The target is a DUF1573 domain-containing protein from Paenibacillaceae.

Target sequence: MKAKRATYSTGILRKPPKTKFALVDVVNLNKGGSRTVEVQVFDWSNGSPVPLKVTPCGTRKCRVVVGPNKSVFLYADVSRVKFKYEVRITMSLDPKLIANVYGVTNAPFTPQAGDTVLQRSLVRIR

Starting minibinder sequence: DDDITLEEALQQYMYQMKEMAKFYGGKGYKILEKYLKMAERAARRAKNLDELAEALQDIQEKFMRELERLQQ

Co-folded model of the target and the binder:
């Protein structure tokens, strides 16, 4: 049976001064079967959403595979986002597939107060 | 349309390792070729996407750990 997919949003995140990347960590706690996750990041600083490129795809929509009992990360450079941004995550409705969002510094990617959004705080929008 | 192919998964991980090497500076480039070759070998061995994803994520974890050591 194919799992239903949902899209989640952080809502608008005001960008702290040290945040250089919007980073999404995803863990697949299932013991078998891979899952896919799609990430979009939008710059909202100019009143309408402007999509940003997401690594590792280099595109505005980035789909990746998360292996069983493994984790993956995706990110977008938000250093040039002036004020505020949003992260959207599309993935299977699966309680063992968990995504967290962090605003992070440049390497070694230290999480910043104010733009961390754990899975339970994401809002399903579709 | 929703499926990621074995080749797409490989290219995504190789690209991400290249980006991480760049962020960690010149020392990251010293180890990059080793891990790219490991990823390519994993892709040749894997029988399906589950096996490949598992192997690539193990390789990336080792790569990131070695990058962190180079910073010390």
């Amino acid at each position: 049976m194919k799992a239903k997919r949902a899209t989640y949003s952080t809502g608008i995140l005001r960008k702290p001064p040290k945040t250089k990347f919007a980073l999404v960590d995803v863990v697949n706690l299932n013991k078998g079967g891979s899952r896919t996750v799609e990430v979009q990041v939008f710059d909202w600083s100019n009143g309408s959403p402007v999509p940003l490129k997401v690594t590792p795809c280099g595109t505005r929509k980035c789909r990746v595979v998360v292996g069983p009992n493994k984790s993956v990360f995706l990110y977008a450079d938000v250093s040039r986002v002036k004020f505020k941004y949003e992260v959207r995550i599309t993935m299977s409705l699966d309680p063992k597939l968990i995504a967290n969002v962090y605003g992070v510094t440049n390497a070694p990617f230290t999480p910043q107060a104010g733009d961390t959004v754990l899975q339970r705080s994401l809002v399903r929008i579709r | 349309d929703d499926d990621i192919t074995l080749e797409e998964a490989l290219q995504q991980y190789m690209y991400q390792m290249k980006e991480m090497a760049k962020f960690y500076g010149g020392k990251g480039y010293k180890i990059l070729e080793k891990y790219l070759k490991m990823a390519e070998r994993a892709a040749r061995r894997a029988k399906n996407l589950d096996e490949l994803a598992e192997a690539l994520q193990d390789i990336q974890e080792k790569f990131m750990r070695e990058l962190e050591r180079l910073q010390q």

Every structure and outcome here reflects a computed view of the interface, not a laboratory measurement.

Problem: The starting design is the first parent sequence. How does a variant with the binder substitutions E54F and D58E, both in helix 3, compare with it?

Solution: It scores below the parent sequence, which is retained. Binder E54 only grazes target P68 and K70, while binder D58 forms a salt bridge with that lysine. The variant cannot be placed reliably on the target, so contacts do not explain the loss, and neither substitution can be blamed alone.

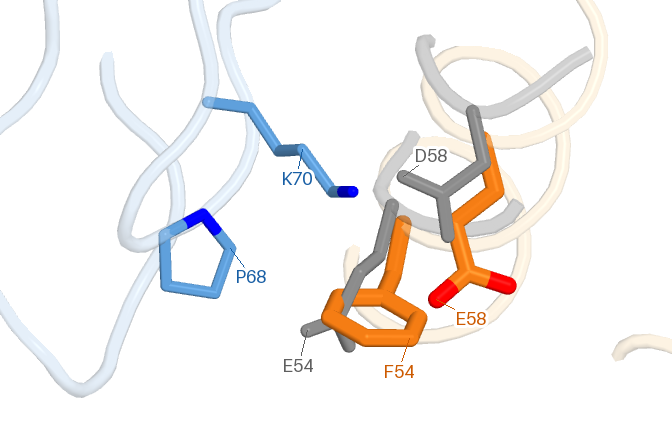
E54F and D58E beside target P68 and K70, with old side chains in gray, new ones in orange and target residues in blue. The close-ups each come from a single predicted structure, whose polar contacts are dashed; the text follows the consensus of the predictions, so the two can differ.

Problem: What does E54V do on its own?

Solution: It is predicted to stabilize the complex and enters the parent sequence. Valine packs against target P68 and K70, which glutamate hardly touches, and binder F23 gains contact with target A107. A compact nonpolar side chain probably suits the proline ring and the hydrocarbon stem of the lysine.

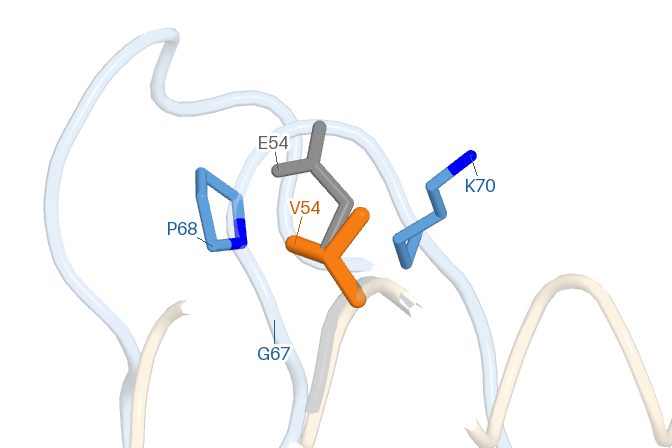
E54V with target G67, P68 and K70.

Problem: How does Q16M in helix 1 fare together with L49M in helix 3?

Solution: Predicted binding is stronger, and both are carried forward. Binder M16 gives up glutamine's hydrogen bond to the target F73 backbone, but extends its packing from target P56 and F73 to T55 and Y75. Binder M49 rests on target V65, as leucine does. Elsewhere, binder D50 gains a hydrogen bond to the target G33 backbone, while binder Y24 and Q60 lose their packing against target A107 and F73, respectively. Broader nonpolar coverage at position 16 is a plausible cause, but the two substitutions are not tested separately.

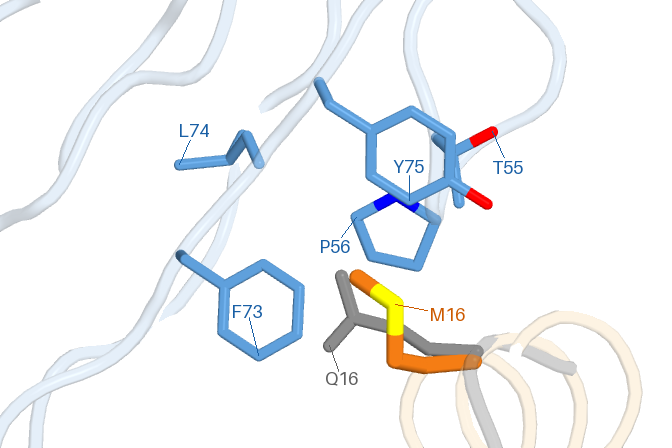
Q16M with target T55, P56, F73, L74 and Y75.

Problem: What follows from D50Y in helix 3?

Solution: The result is a large predicted loss, so aspartate stays. Binder D50 lies against target G33 and P68, hydrogen bonding to the backbone of target G33 and S34 and to the serine side chain. The variant has no dependable modelled placement. Tyrosine is probably too bulky to reproduce this close polar fit.

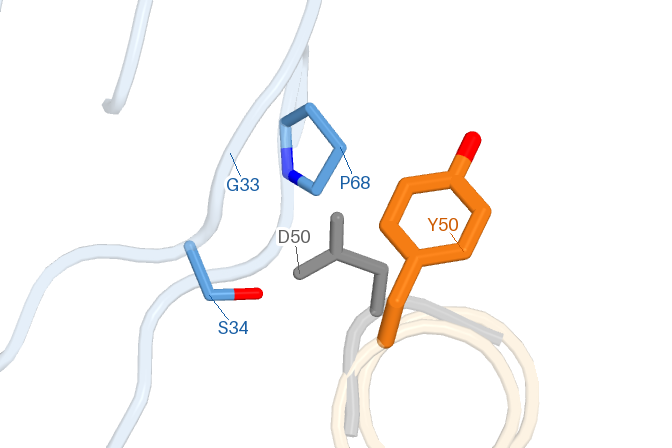
D50Y with target G33, S34 and P68.

Problem: Q57D puts a shorter, charged side chain in helix 3. What is the effect?

Solution: The variant scores far below the parent sequence and is dropped. Binder Q57 hydrogen bonds to the backbone of target V65 and G67 and packs against target K70 and V72. Where the variant sits is uncertain, but aspartate lacks both glutamine's reach and its ability to donate hydrogen bonds, which may account for the loss.

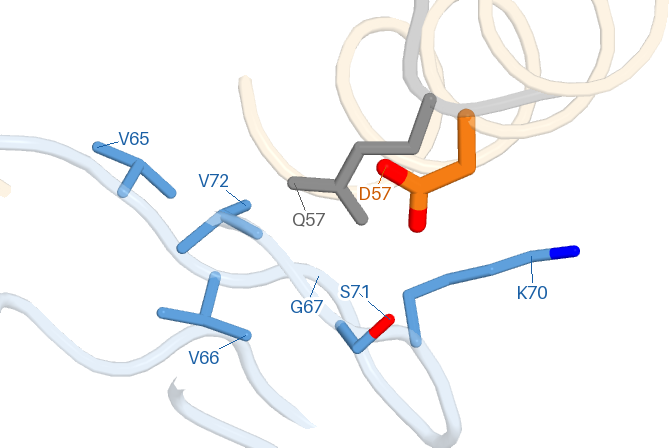
Q57D, overlaid on the earlier design's pose, with target V65, V66, G67, K70, S71 and V72.

Problem: How does D2F, in the binder's N-terminal loop, compare?

Solution: It is superior by the score and joins the parent sequence. Binder D2 contacts target R63 and forms a salt bridge with it. Phenylalanine trades that charge pair for packing across target R5, T36, E38, R63 and T90, apparently using the carbon-rich parts of these polar side chains. Binder D1 and D3 also gain hydrogen bonds to target R63 and T36, respectively, and binder A53 meets target V65.

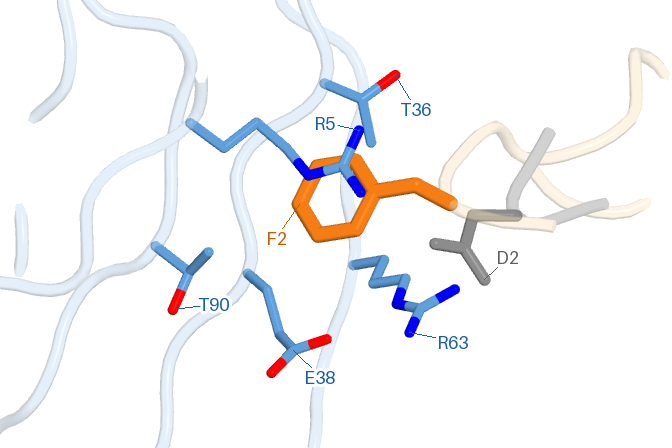
D2F with target R5, T36, E38, R63 and T90.

Problem: What happens when F2T in that loop is combined with Y15L in helix 1?

Solution: Predicted binding is weaker, and neither is kept. Binder T2 makes a backbone hydrogen bond to target R63 in place of the ring's broad packing, and the hydrogen bonds of binder D1 and D3 disappear. Binder L15 keeps tyrosine's contact with target P56 but not with T55. Either smaller side chain could be responsible.

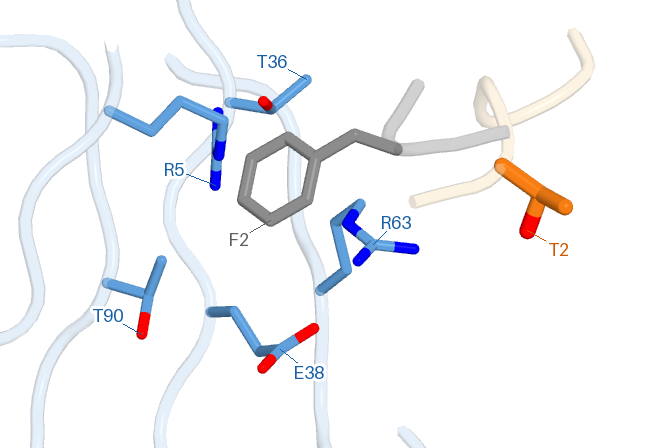
F2T with target R5, T36, E38, R63 and T90.

Problem: E61Q removes a negative charge from helix 3. How does the variant score?

Solution: It is about level with the parent sequence, which remains unchanged. Neither glutamate nor glutamine touches the target consistently, so the charge here seems to matter little.

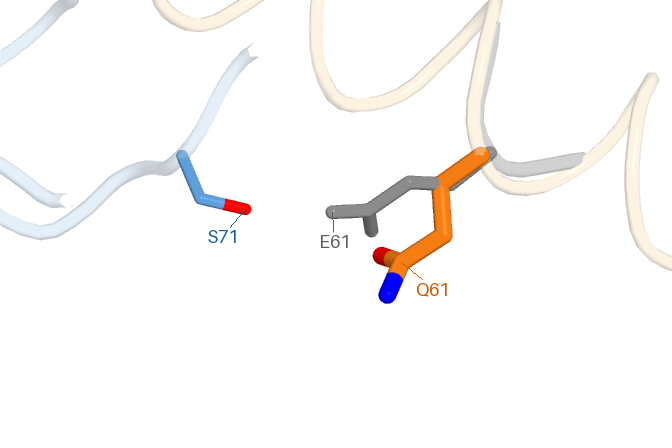
E61Q with target S71.

Problem: What does an aromatic ring do in helix 3 when introduced as V54Y?

Solution: It is predicted to destabilize the complex, so valine remains. Tyrosine keeps the contact with target K70 but loses target P68, and a new salt bridge from binder E61 to target K70 does not compensate. The site seems to prefer a compact side chain, which also fits the earlier variant containing E54F.

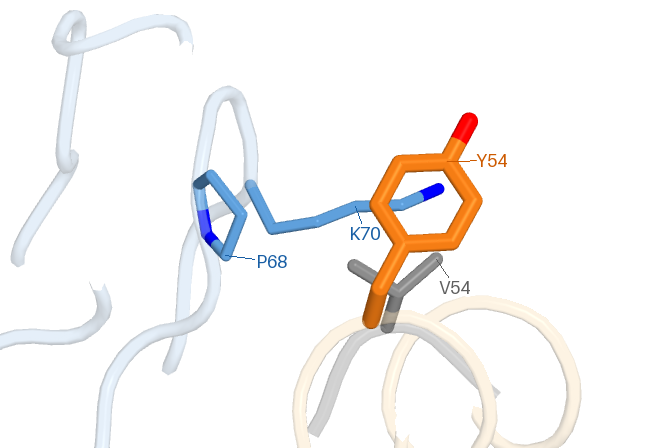
V54Y with target P68 and K70.

Problem: D50G removes a helix 3 side chain altogether. What is the outcome?

Solution: The variant is far inferior by the score and is discarded. Glycine merely brushes target S34, losing aspartate's hydrogen bonds to that loop. Binder F2 also shifts from target R5 and E38 toward S34 and V65. Since both tyrosine and glycine fare badly, aspartate's particular polar fit probably matters, although glycine may also loosen the helix.

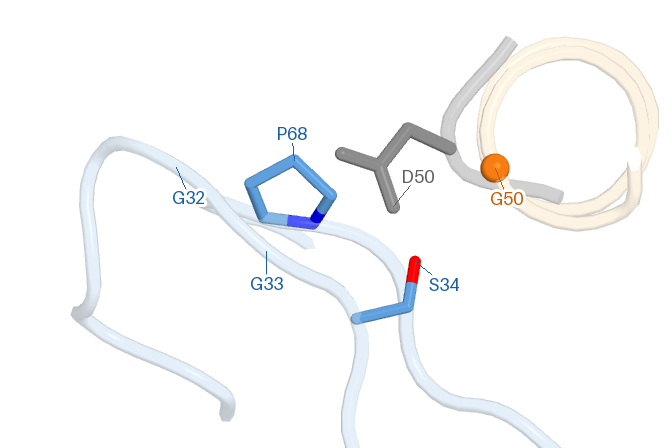
D50G with target G32, G33, S34 and P68.

Problem: How do Q12L and M16R, both in helix 1, perform together?

Solution: Predicted binding is much weaker, and the parent sequence stands. Binder L12 touches target P56 and C57 but cannot make glutamine's hydrogen bond to the target R63 backbone. Binder R16 gains a hydrogen bond to the target F73 backbone while losing methionine's packing against target T55 and Y75. The binder's N-terminal loop loses contacts too. This pair alone cannot show which substitution costs more.

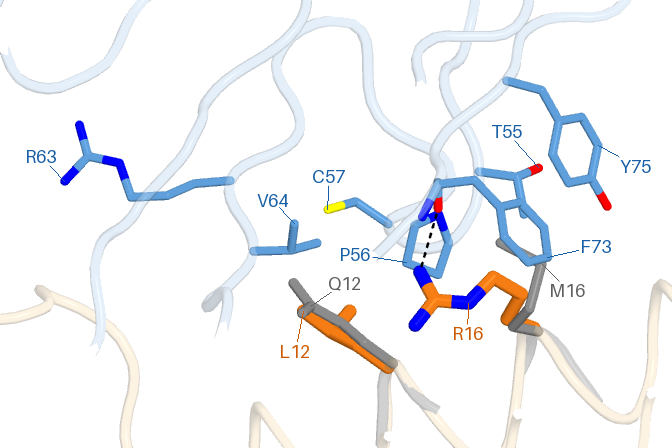
M16R and Q12L with target T55, P56, C57, R63, V64, F73 and Y75.

Problem: What about the single substitution Q12M?

Solution: It brings a large predicted loss and is not adopted. Like leucine, methionine keeps target P56 and adds C57, but forfeits the hydrogen bond to the target R63 backbone. Binder D1 loses its bond to target R63, and binder F2 leaves target R5 and E38. Both variants at position 12 suggest that glutamine's amide anchors this region in a way that nonpolar contact cannot.

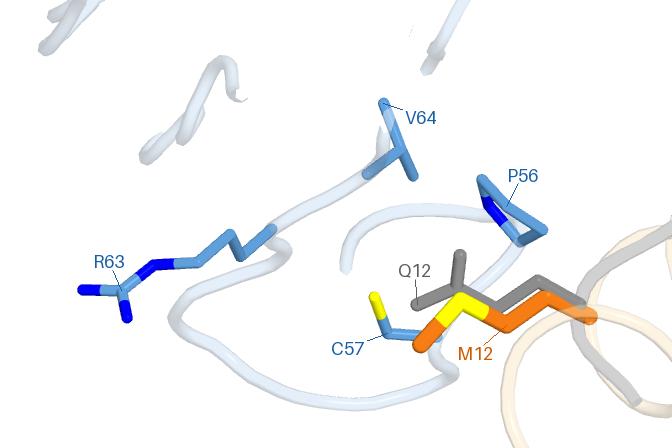
Q12M with target P56, C57, R63 and V64.

Problem: I4W enlarges a hydrophobic residue in the N-terminal loop. How does it fare?

Solution: It scores far below the parent sequence, so isoleucine is kept. Binder I4 lies along target strand residues R63, V64 and V65. No reliable bound arrangement emerges for the variant, so the idea that tryptophan is too large for this spot remains an inference.

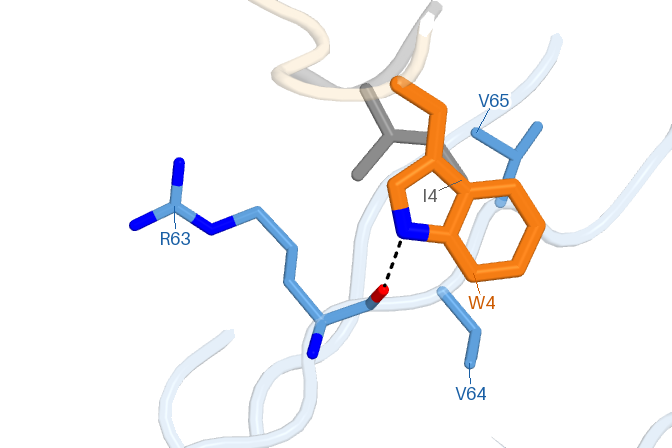
I4W with target R63, V64 and V65.

Problem: What results from pairing D3R in the loop with M16L in helix 1?

Solution: The pair is inferior by the score and is set aside. Binder R3 loses aspartate's hydrogen bond to target T36 and only skims target R63. Binder L16 holds target F73 and Y75 but, being shorter than methionine, may be unable to reach T55 and P56, both of which it loses. New contacts from binder Y13 and Q57 do not make up the difference, and either substitution could be the cause.

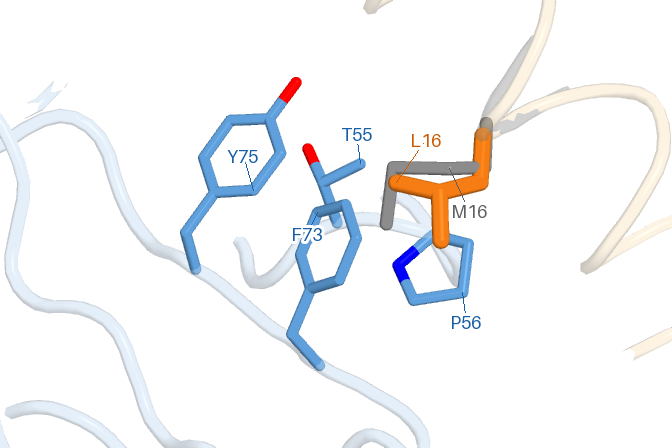
M16L with target T55, P56, F73 and Y75.

Problem: How does E19Y in helix 1 affect the complex?

Solution: It is predicted to destabilize the complex greatly, and glutamate stays. Tyrosine packs against target T55 and Y75, which glutamate scarcely reaches, while binder F23 loses target A107. These modest contact changes do not explain so large a loss.

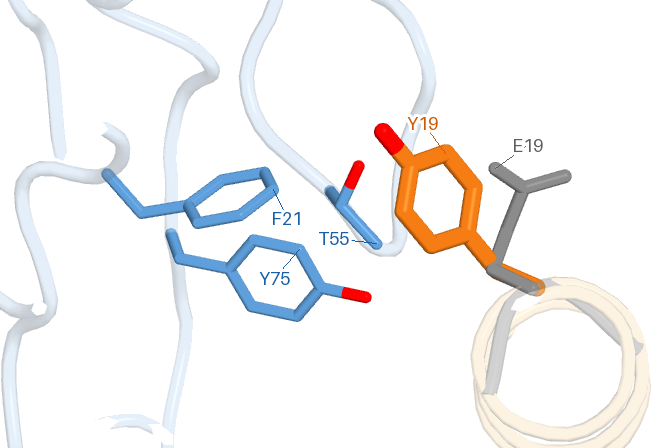
E19Y with target F21, T55 and Y75.

Problem: M20L exchanges one nonpolar side chain for another in helix 1. What is the result?

Solution: This is a predicted gain, and the variant becomes the parent sequence. Leucine retains methionine's contacts with target F73 and F109 but drops Y75, so the contacts give no clear reason. Perhaps the less flexible leucine settles against the phenylalanine rings at a lower cost in mobility.

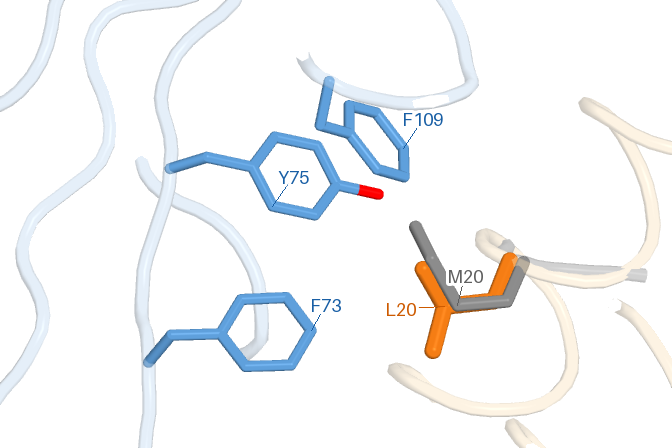
M20L with target F73, Y75 and F109.

Problem: How does a variant with D1S at the N-terminus and Q60N in helix 3 compare?

Solution: Its predicted binding is far weaker, so neither is carried forward. In the parent sequence, binder D1 makes a backbone hydrogen bond to target R63, and binder Q60 has only marginal contact with target F73. The variant's position on the target is unresolved, leaving both the cause and each substitution's share unknown.

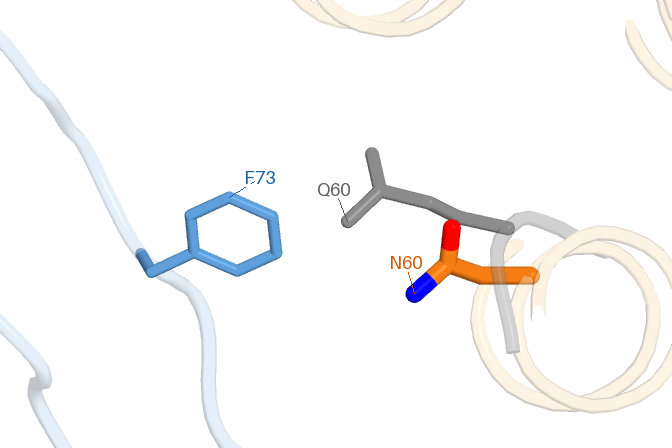
Q60N, overlaid on the earlier design's pose, with target F73.

Problem: F2D restores the starting residue in the N-terminal loop. What does it do in the present parent sequence?

Solution: The variant scores below it, and phenylalanine is retained. Aspartate preserves the backbone hydrogen bond to target R63 but loses the packing across target R5, T36, E38, R63 and T90. Binder D3 also releases target T36, although binder Q57 regains hydrogen bonds to the backbone of target V65 and G67. The reversal supports the inference that the ring's broad contact is what helps here.

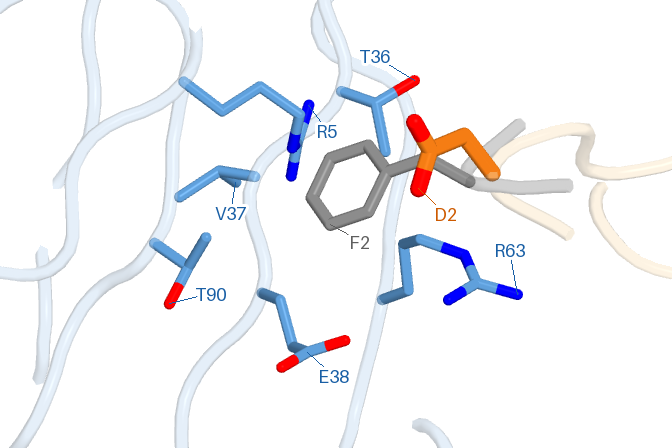
F2D with target R5, T36, V37, E38, R63 and T90.

The best design carries D2F, Q16M, M20L, L49M and E54V. It scores far above the starting design, and its interface is predicted with confidence.

Final sequence: DFDITLEEALQQYMYMMKELAKFYGGKGYKILEKYLKMAERAARRAKNMDELAVALQDIQEKFMRELERLQQ

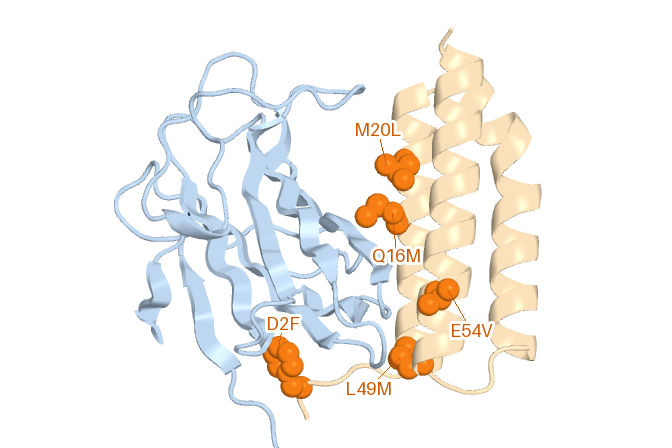
The whole final complex, with the target in pale blue, the binder in pale orange and the side chains that differ from the start as orange spheres.

The predictions favor a binder that combines fitted nonpolar packing with polar side chains that bond to the target's backbone. In the binder's N-terminal loop, they favor an aromatic F2 spread over target R5, T36, E38, R63 and T90, and a moderately sized I4 along target R63 to V65. In helix 1, a long, flexible M16 spans target T55, P56, F73 and Y75, while binder L20 covers target F73 and F109. Binder Y15 and F23 extend this packing, though neither is tested alone. In helix 3, a compact V54 suits target P68 and K70.

The polar residues to preserve are binder Q12, D50 and Q57. In the final model, they bond to the target backbone at R63, at G33 and S34, and at S71, respectively, and every variant that replaces one suffers a large predicted loss. Binder D58 adds a salt bridge to target K70, whereas binder position 61 tolerates losing its charge. The predictions argue against exchanging those backbone hydrogen bonds for hydrophobic contact, against a small polar residue at binder position 2, and against bulky aromatic side chains at binder positions 4, 19, 50 and 54.